Substitutions in an antibody Fv against a Bradyrhizobium PilZ domain-containing protein

The target, a PilZ domain-containing protein from Bradyrhizobium: MVILPDRRKSARNPSLDDALIRFDDLSLCCVVRDITEDGAALWADQHSELPDRFTLIIPPSKTCLCSVVWRKGGWVGVKFVTE

The starting Fv: VH: QVQLQQSGAELVRPGTSVKVSCKASGYDFTRRDIEWIKQRPGQGLEWIGVIFFALGKANYNEKFRVKATLTADKSSSTAYMQLSSLTSDDSAVYFCARWPLDYWGQGTLVTVSA VL: DIVMTQAAPSVPVTPGESVSISCRSSKSFVFSKDYTQLFWFLQRPGQSPQVLIYRVSNRHSGVPDRFSGSGSGTAFTLRISRVEAEDVGVYYCMQGGLNPLTFGSGTRLEIK

Computed backbone of the complex, before any changes:
Amino acid sequence: MVILPDRRKSARNPSLDDALIRFDDLSLCCVVRDITEDGAALWADQHSELPDRFTLIIPPSKTCLCSVVWRKGGWVGVKFVTE
Amino acid sequence: QVQLQQSGAELVRPGTSVKVSCKASGYDFTRRDIEWIKQRPGQGLEWIGVIFFALGKANYNEKFRVKATLTADKSSSTAYMQLSSLTSDDSAVYFCARWPLDYWGQGTLVTVSA
Amino acid sequence: DIVMTQAAPSVPVTPGESVSISCRSSKSFVFSKDYTQLFWFLQRPGQSPQVLIYRVSNRHSGVPDRFSGSGSGTAFTLRISRVEAEDVGVYYCMQGGLNPLTFGSGTRLEIK
Repeated sequence: MVILPDRRKSARNPSLDDALIRFDDLSLCCVVRDITEDGAALWADQHSELPDRFTLIIPPSKTCLCSVVWRKGGWVGVKFVTE
Repeated sequence: QVQLQQSGAELVRPGTSVKVSCKASGYDFTRRDIEWIKQRPGQGLEWIGVIFFALGKANYNEKFRVKATLTADKSSSTAYMQLSSLTSDDSAVYFCARWPLDYWGQGTLVTVSA
Repeated sequence: DIVMTQAAPSVPVTPGESVSISCRSSKSFVFSKDYTQLFWFLQRPGQSPQVLIYRVSNRHSGVPDRFSGSGSGTAFTLRISRVEAEDVGVYYCMQGGLNPLTFGSGTRLEIK
């Protein structure tokens, strides 16, 4: 299946799916896609060497503990690991 | 070398607002989040929230989401916390600290008095 | 919210003794031994808190090796061997994994 890029994405409007990946002492910007109760796909810059576990922070008050289930290019698929 | 310098003590009236600053130096301010922590006299520590320079957005303890507004100015390497509609319950020392809480500011005493 | 419980509000100790300070979380936030955001802080009188231990058992730079941390699941311990006068203060545990970040209520170390 071929997914065409959306060239009409507004650069002036902040995406509600903008988020942060926190691990160790670092926070890295990412874009959240396909979020469900159980997981999400994340676009992370060229720092695709993320650890297998990290915290996903979605302002204004949401955090998710994440375990990586797949990696492809700059995309990282995670499952949310909560008790 | 790493330093978080907070603004000075505040004596303010109930119902007003106050803005506390936290100026960072000795590291790349844009790569480390700034956390804010409240400590009432003789009591424990309460996390207020965090400001992320990368997004220009904050994540809050829901308890403080209406009380506190966290912002940052990249050009001056300074984080700010504004507390609104002050009451005596807001009298406390407020700390800034960078994630992972390895360096803390000296604290800012806010006293709300009629 | 994850509640961090330090059952002992104070611990009296004679200089040179060893002590343990306990911390329990109301639910697990452990995913692996390398990714458990459990911290210990010391707040000396009139000072800002200072980190002693990060990720359960790792000493922060400059912290003496007489401080050690351990634990897993919901139960964590800070051990202080050969307690010195400079160790007086309040010890806090904290979980840093989930919003809100939450501190234990503190355990005051008192030297006789």

The site was mostly strand, with a charged stretch from Arg22 to Asp25 and nonpolar patches around Leu20, Ile57 and Leu65. Heavy-chain Asp33 and Glu35 paired with the target's Arg22, while light-chain CDR1 and CDR3 lay along target residues 53 to 65. Numbering is sequential along each chain. All structures and outcomes here came from computation, and none from a laboratory measurement.

The first mutant, with asparagine in place of light-chain Tyr35 and alanine in place of light-chain Gly97, was predicted to be neutral. Tyrosine had packed against the target's Arg53 and Phe54 and hydrogen-bonded to Thr55, whereas asparagine only bonded to the Arg53 backbone. A new backbone bond from Ala97 to Thr55 may have compensated. The starting design remained the current lead.

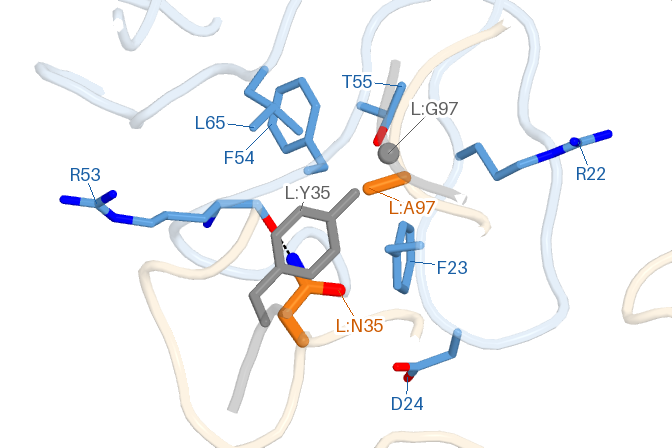
Light-chain Tyr35 to asparagine and Gly97 to alanine near Arg53, Phe54 and Thr55, with old side chains gray, new ones orange and target residues blue. Each close-up shows one of several predicted models, with close polar atoms joined by dashes; the text counts only contacts that most of the models share.

Glutamine in place of heavy-chain Trp99, with phenylalanine in place of light-chain Gly97, ranked far worse. No reliable binding mode emerged. The indole had rested against the target's Arg22 and Asp25, and glutamine probably could not supply so broad a surface, though the added phenyl ring could also have interfered.

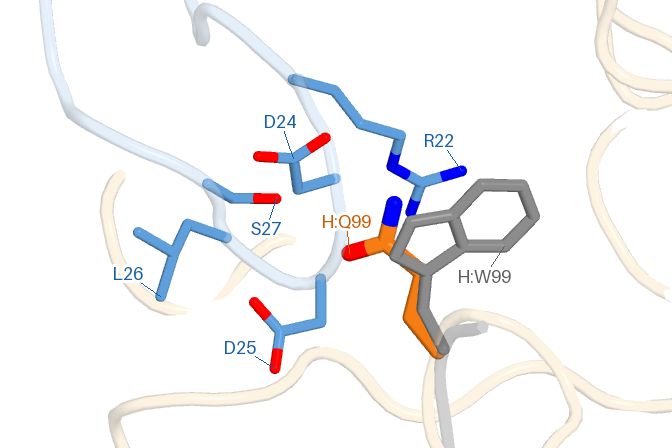
Heavy-chain Trp99 to glutamine, overlaid on the earlier pose beside Arg22, Asp24 and Asp25.

Leucine in place of heavy-chain Pro100 and arginine in place of light-chain Ser28 were predicted to be strongly deleterious, leaving the complex uncertain. Proline had packed against the target's Asp25, while serine had no stable contact, so a loosened heavy-chain CDR3 is one plausible cause.

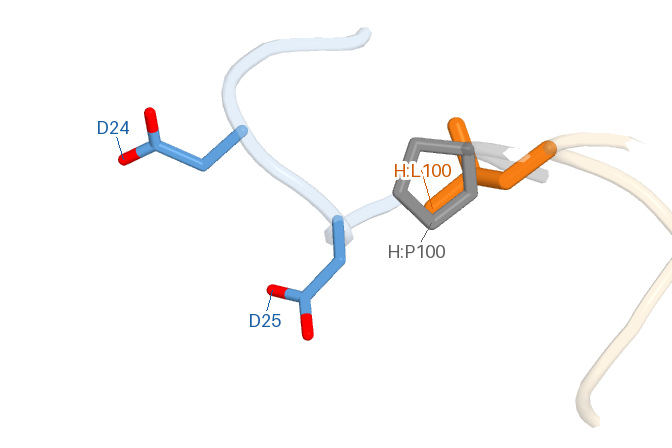
Heavy-chain Pro100 to leucine near Asp24 and Asp25.

The next mutant put isoleucine in place of heavy-chain Val50, asparagine in place of heavy-chain Lys57, isoleucine in place of light-chain Phe31 and serine in place of light-chain Tyr35. It ranked much worse and could not be placed reliably. Lys57 had leaned on the target's Pro59 and both rings on Arg53, so perhaps too much packing went at once.

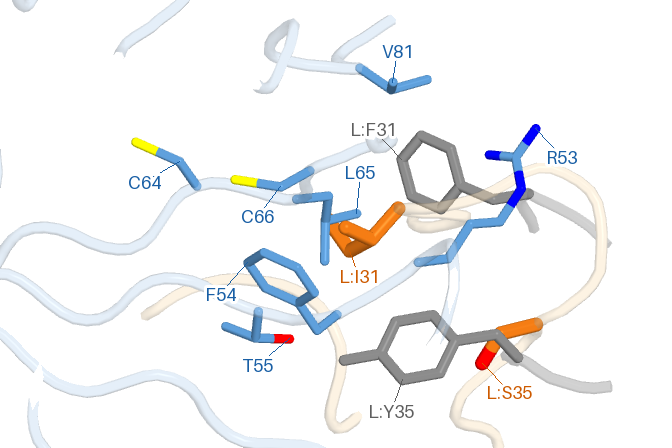
Light-chain Phe31 to isoleucine and Tyr35 to serine, overlaid on the earlier pose near Arg53, Phe54 and Leu65.

Isoleucine in place of light-chain Ser32, with arginine in place of light-chain Gln37, was predicted to weaken binding greatly. The original residues only grazed the target's Arg53 and Asp24, respectively, and those contacts do not explain why the pose became uncertain.

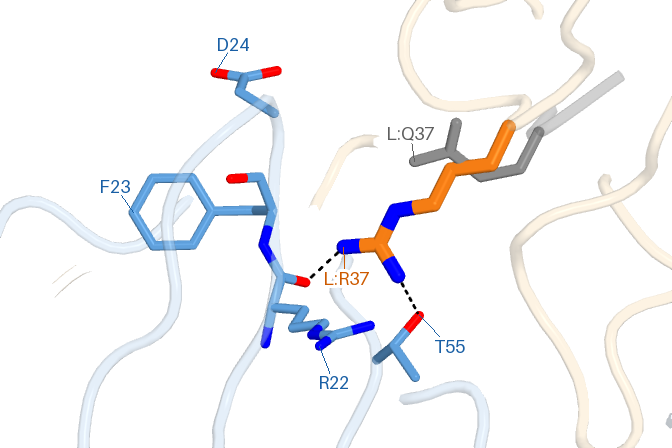
Light-chain Gln37 to arginine near Arg22, Phe23 and Asp24.

Threonine and glycine in place of heavy-chain Arg32 and Asp33, with glycine and valine in place of light-chain Ser28 and Arg55, ranked far worse. The two arginines and the aspartate had formed salt bridges with the target's Asp25, Asp24 and Arg22. Stripping out this charge complementarity probably explains why no convincing complex formed.

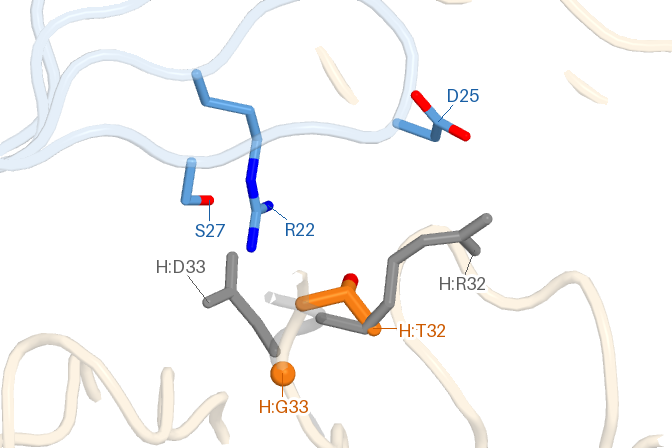
Heavy-chain Asp33 to glycine and Arg32 to threonine, overlaid on the earlier pose with Arg22, Asp25 and Ser27.

Leucine in place of heavy-chain Asn59 and isoleucine in place of light-chain Phe31 were predicted to be beneficial. Leucine gave up a hydrogen bond to the target's Ser61 backbone but stayed against Ile57 and reached Thr63. Isoleucine still covered Arg53 and Leu65, exchanging Val81 for Phe54. Better nonpolar fit at either position could account for the gain, and this mutant became the current lead.

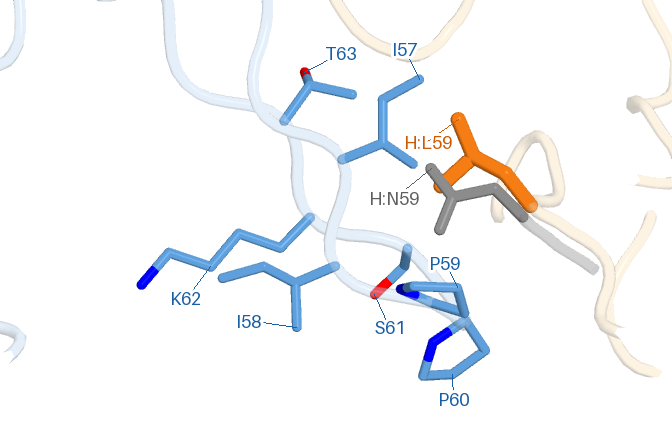
Heavy-chain Asn59 to leucine beside Ile57, Ser61 and Thr63.

Methionine and valine in place of heavy-chain Lys57 and Ala58, with arginine and phenylalanine in place of light-chain Ser28 and Leu98, were predicted to be very harmful. The pose was unresolved. Lys57 had packed against the target's Pro59 and Leu98 against Thr63 and Leu65, and either fit may have been disturbed.

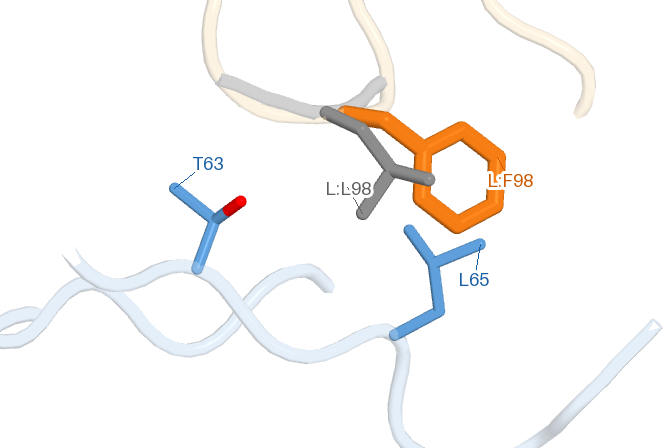
Light-chain Leu98 to phenylalanine, overlaid on the earlier pose beside Thr63 and Leu65.

Lysine in place of light-chain Tyr35, with histidine in place of light-chain Asn99, ranked far worse. Lysine left the target's Phe23, Arg53 and Phe54 for a salt bridge with Asp24. Histidine bonded to Arg22 and packed against Ile57 and Thr63, but asparagine's hydrogen bonds to Ser61 and Thr63 disappeared. Heavy-chain Tyr60 also lost its backbone bond to Pro60, suggesting that this edge of the interface had shifted.

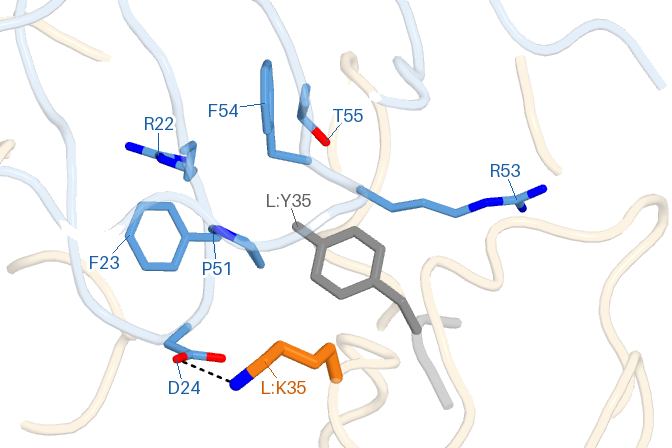
Light-chain Tyr35 to lysine among Phe23, Asp24, Arg53 and Phe54.

Glutamate and asparagine in place of heavy-chain Asp33 and Leu59, with leucine and histidine in place of light-chain Gly97 and Asn99, were predicted to strengthen binding. Glutamate kept aspartate's bonds to the target's Arg22 and Ser27, and the restored asparagine recovered its bond to Ser61. Leu97 added packing on Leu65 and a backbone bond to Thr55. Histidine lay against Ile57, this time preserving the backbone bond to Thr63. Added packing with hydrogen bonding retained may explain the gain, and all four substitutions entered the current lead.

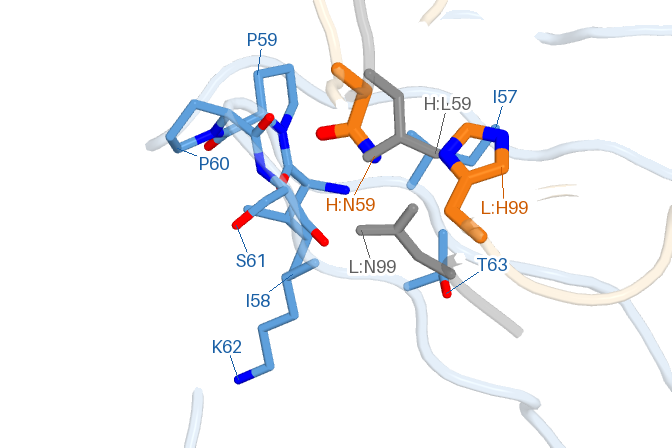
Heavy-chain Leu59 to asparagine and light-chain Asn99 to histidine near Ile57, Ser61 and Thr63.

Isoleucine in place of heavy-chain Arg32 and histidine in place of heavy-chain Pro100 ranked much worse, without a dependable pose. Arg32 by then only brushed the target's Asp25, while proline still packed against it, which again hinted at a role for the rigid ring.

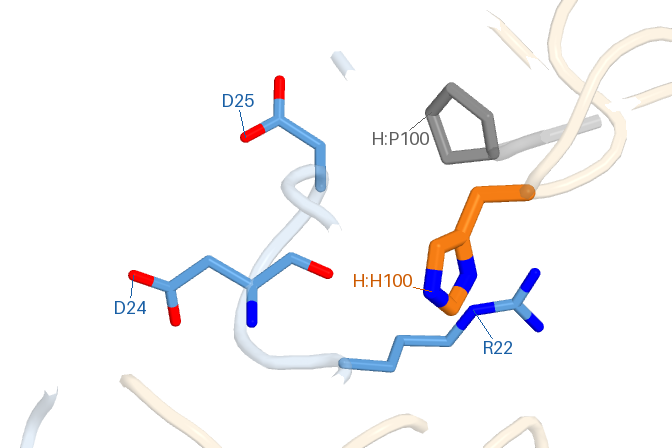
Heavy-chain Pro100 to histidine, overlaid on the earlier pose near Arg22, Asp24 and Asp25.

Phenylalanine and valine in place of heavy-chain Thr30 and Asn59, with glycine and lysine in place of light-chain Ser28 and Leu97, were predicted to be highly deleterious. The Fv found no settled position. Valine could not offer asparagine's hydrogen bond, and lysine would bring a charge toward the target's nonpolar Leu65, but no single cause could be separated.

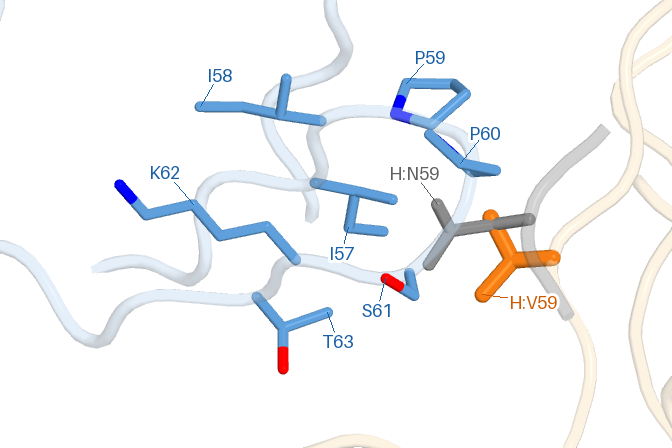
Heavy-chain Asn59 to valine near Ile57, Pro60 and Ser61.

Aspartate in place of both light-chain Tyr35 and His99 was predicted to weaken binding sharply. Asp35 kept none of tyrosine's contacts with the target, and Asp99 lost the Ile57 packing and the Thr63 backbone bond. Short carboxylates seem ill suited here, with nonpolar surface to cover and the target's Asp24 near position 35.

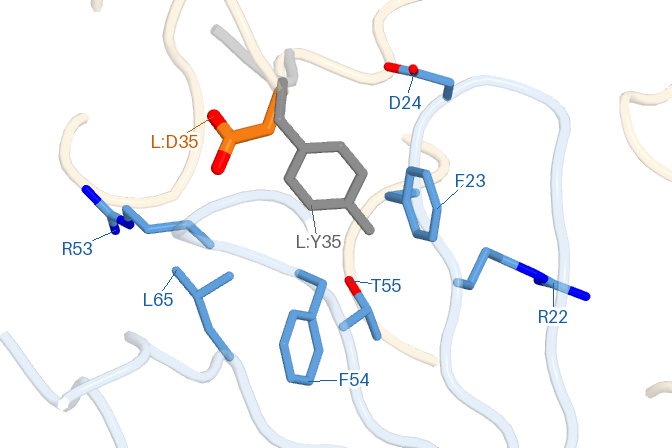
Light-chain Tyr35 to aspartate near Phe23, Asp24, Phe54 and Thr55.

Arginine in place of light-chain Lys27 and phenylalanine in place of light-chain Leu98 ranked far worse. Arginine largely withdrew from the target's Glu83. Leucine had spanned Thr63, Cys64 and Leu65, but phenylalanine reached only Leu65, suggesting that a flat ring fitted this strand less well.

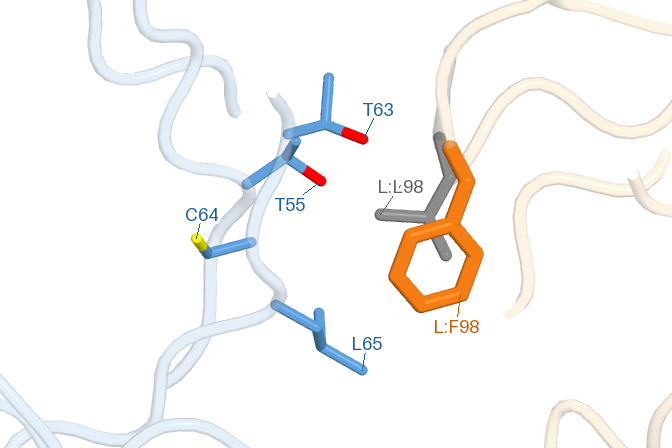
Light-chain Leu98 to phenylalanine beside Thr63, Cys64 and Leu65.

Glycine in place of heavy-chain Ala54, with glycine, asparagine and isoleucine in place of light-chain Ile31, Lys33 and Tyr35, was predicted to be harmless, and the current lead stood. Positions 54 and 33 had little or no contact. Gly31 lost the packing on the target's Val81 and Glu83, and Ile35 touched only Arg53. The contacts do not show why such losses cost so little.

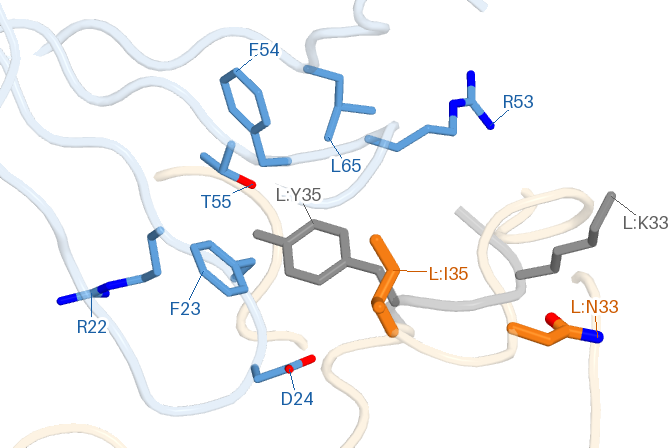
Light-chain Tyr35 to isoleucine and Lys33 to asparagine, with Arg53, Phe54 and Thr55.

Isoleucine in place of heavy-chain Phe52 and lysine in place of light-chain Tyr35 were predicted to be helpful, and both joined the current lead. Isoleucine held the target's Leu20 but released Ile57, while heavy-chain Glu33 gained packing on Leu20. Lysine again traded tyrosine's contacts for a salt bridge with Asp24. That bridge had also formed in a much poorer mutant, so its value probably depended on the surrounding residues.

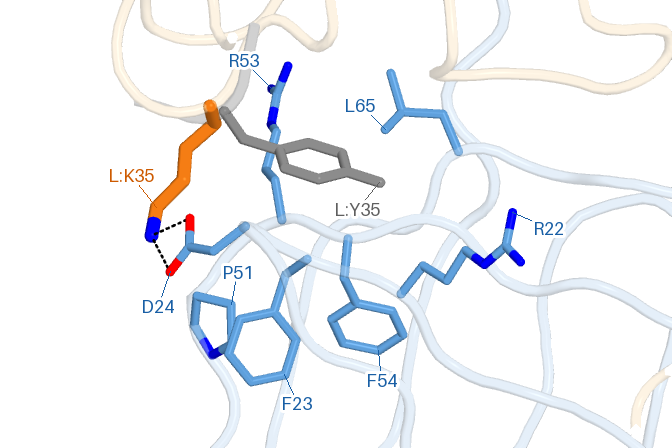
Light-chain Tyr35 to lysine near Phe23, Asp24 and Arg53.

Leucine in place of heavy-chain Ala58 and threonine in place of heavy-chain Asn59 ranked about level with the current lead and were not kept. Position 58 remained peripheral. Threonine retained only the target's Pro60, and neighboring hydrogen bonds to Pro60 and Ser61 vanished. A salt bridge gained between light-chain Arg55 and Asp24 may have offset this.

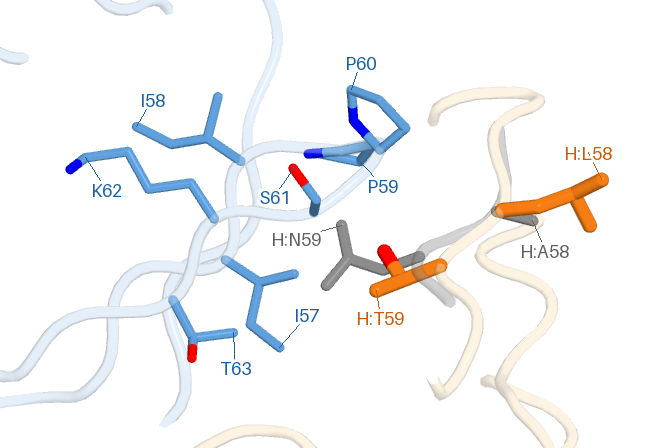
Heavy-chain Asn59 to threonine and Ala58 to leucine near Pro59, Pro60 and Ser61.

Isoleucine and methionine in place of heavy-chain Leu55 and Ala58, with isoleucine and phenylalanine in place of light-chain Leu97 and Leu98, ranked worse. Met58 stayed marginal, while Ile55 lost the target's Asp17, Ile97 lost Leu65, and Phe98 again missed Thr63 and Cys64. Leucine's shape apparently suited these surfaces better.

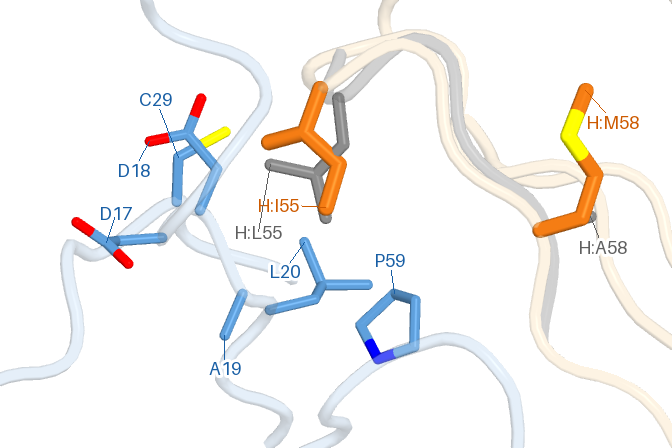
Heavy-chain Leu55 to isoleucine and Ala58 to methionine, with Asp17, Asp18, Cys29 and Pro59.

The best design overall carried heavy-chain Glu33 and Ile52 and light-chain Ile31, Lys35, Leu97 and His99. It ranked far better than the start, with a confidently predicted interface.

Its sequence: VH: QVQLQQSGAELVRPGTSVKVSCKASGYDFTRREIEWIKQRPGQGLEWIGVIIFALGKANYNEKFRVKATLTADKSSSTAYMQLSSLTSDDSAVYFCARWPLDYWGQGTLVTVSA VL: DIVMTQAAPSVPVTPGESVSISCRSSKSFVISKDKTQLFWFLQRPGQSPQVLIYRVSNRHSGVPDRFSGSGSGTAFTLRISRVEAEDVGVYYCMQGLLHPLTFGSGTRLEIK

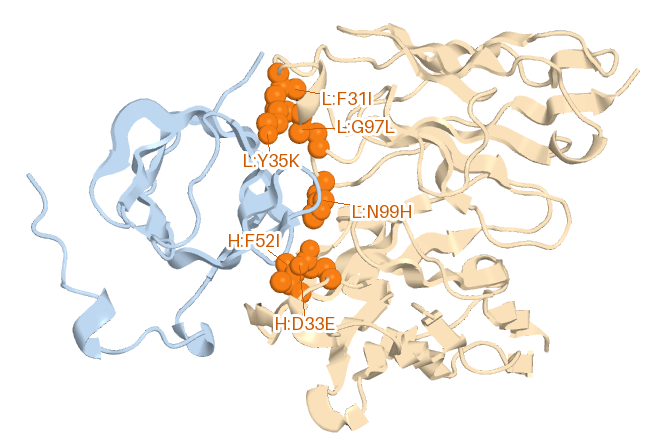
The final complex, with the target pale blue, the Fv pale orange and side chains that differ from the start as orange spheres.

For this target, the predictions favored complementary charges bordered by aliphatic packing, although no substitution was tested alone. The target's Arg22 was met by acids at heavy-chain 33 and 35 and by heavy-chain Trp99, while Asp24 and Asp25 were met by light-chain Lys35 and Arg55 and heavy-chain Pro100. Heavy-chain Ile52 and Leu55 covered the patch around Leu20 and Cys29. Along the target's Thr55 to Leu65, the favored arrangement was leucine at light-chain 97 and 98, histidine at light-chain 99 and intact backbone hydrogen bonds. Heavy-chain 59 and light-chain 31 and 35 accepted several side chains, depending on context. The predictions argued against stripping the salt bridges, replacing heavy-chain Trp99 or Pro100, putting phenylalanine at light-chain 98, or placing aspartates at light-chain 35 and 99 together.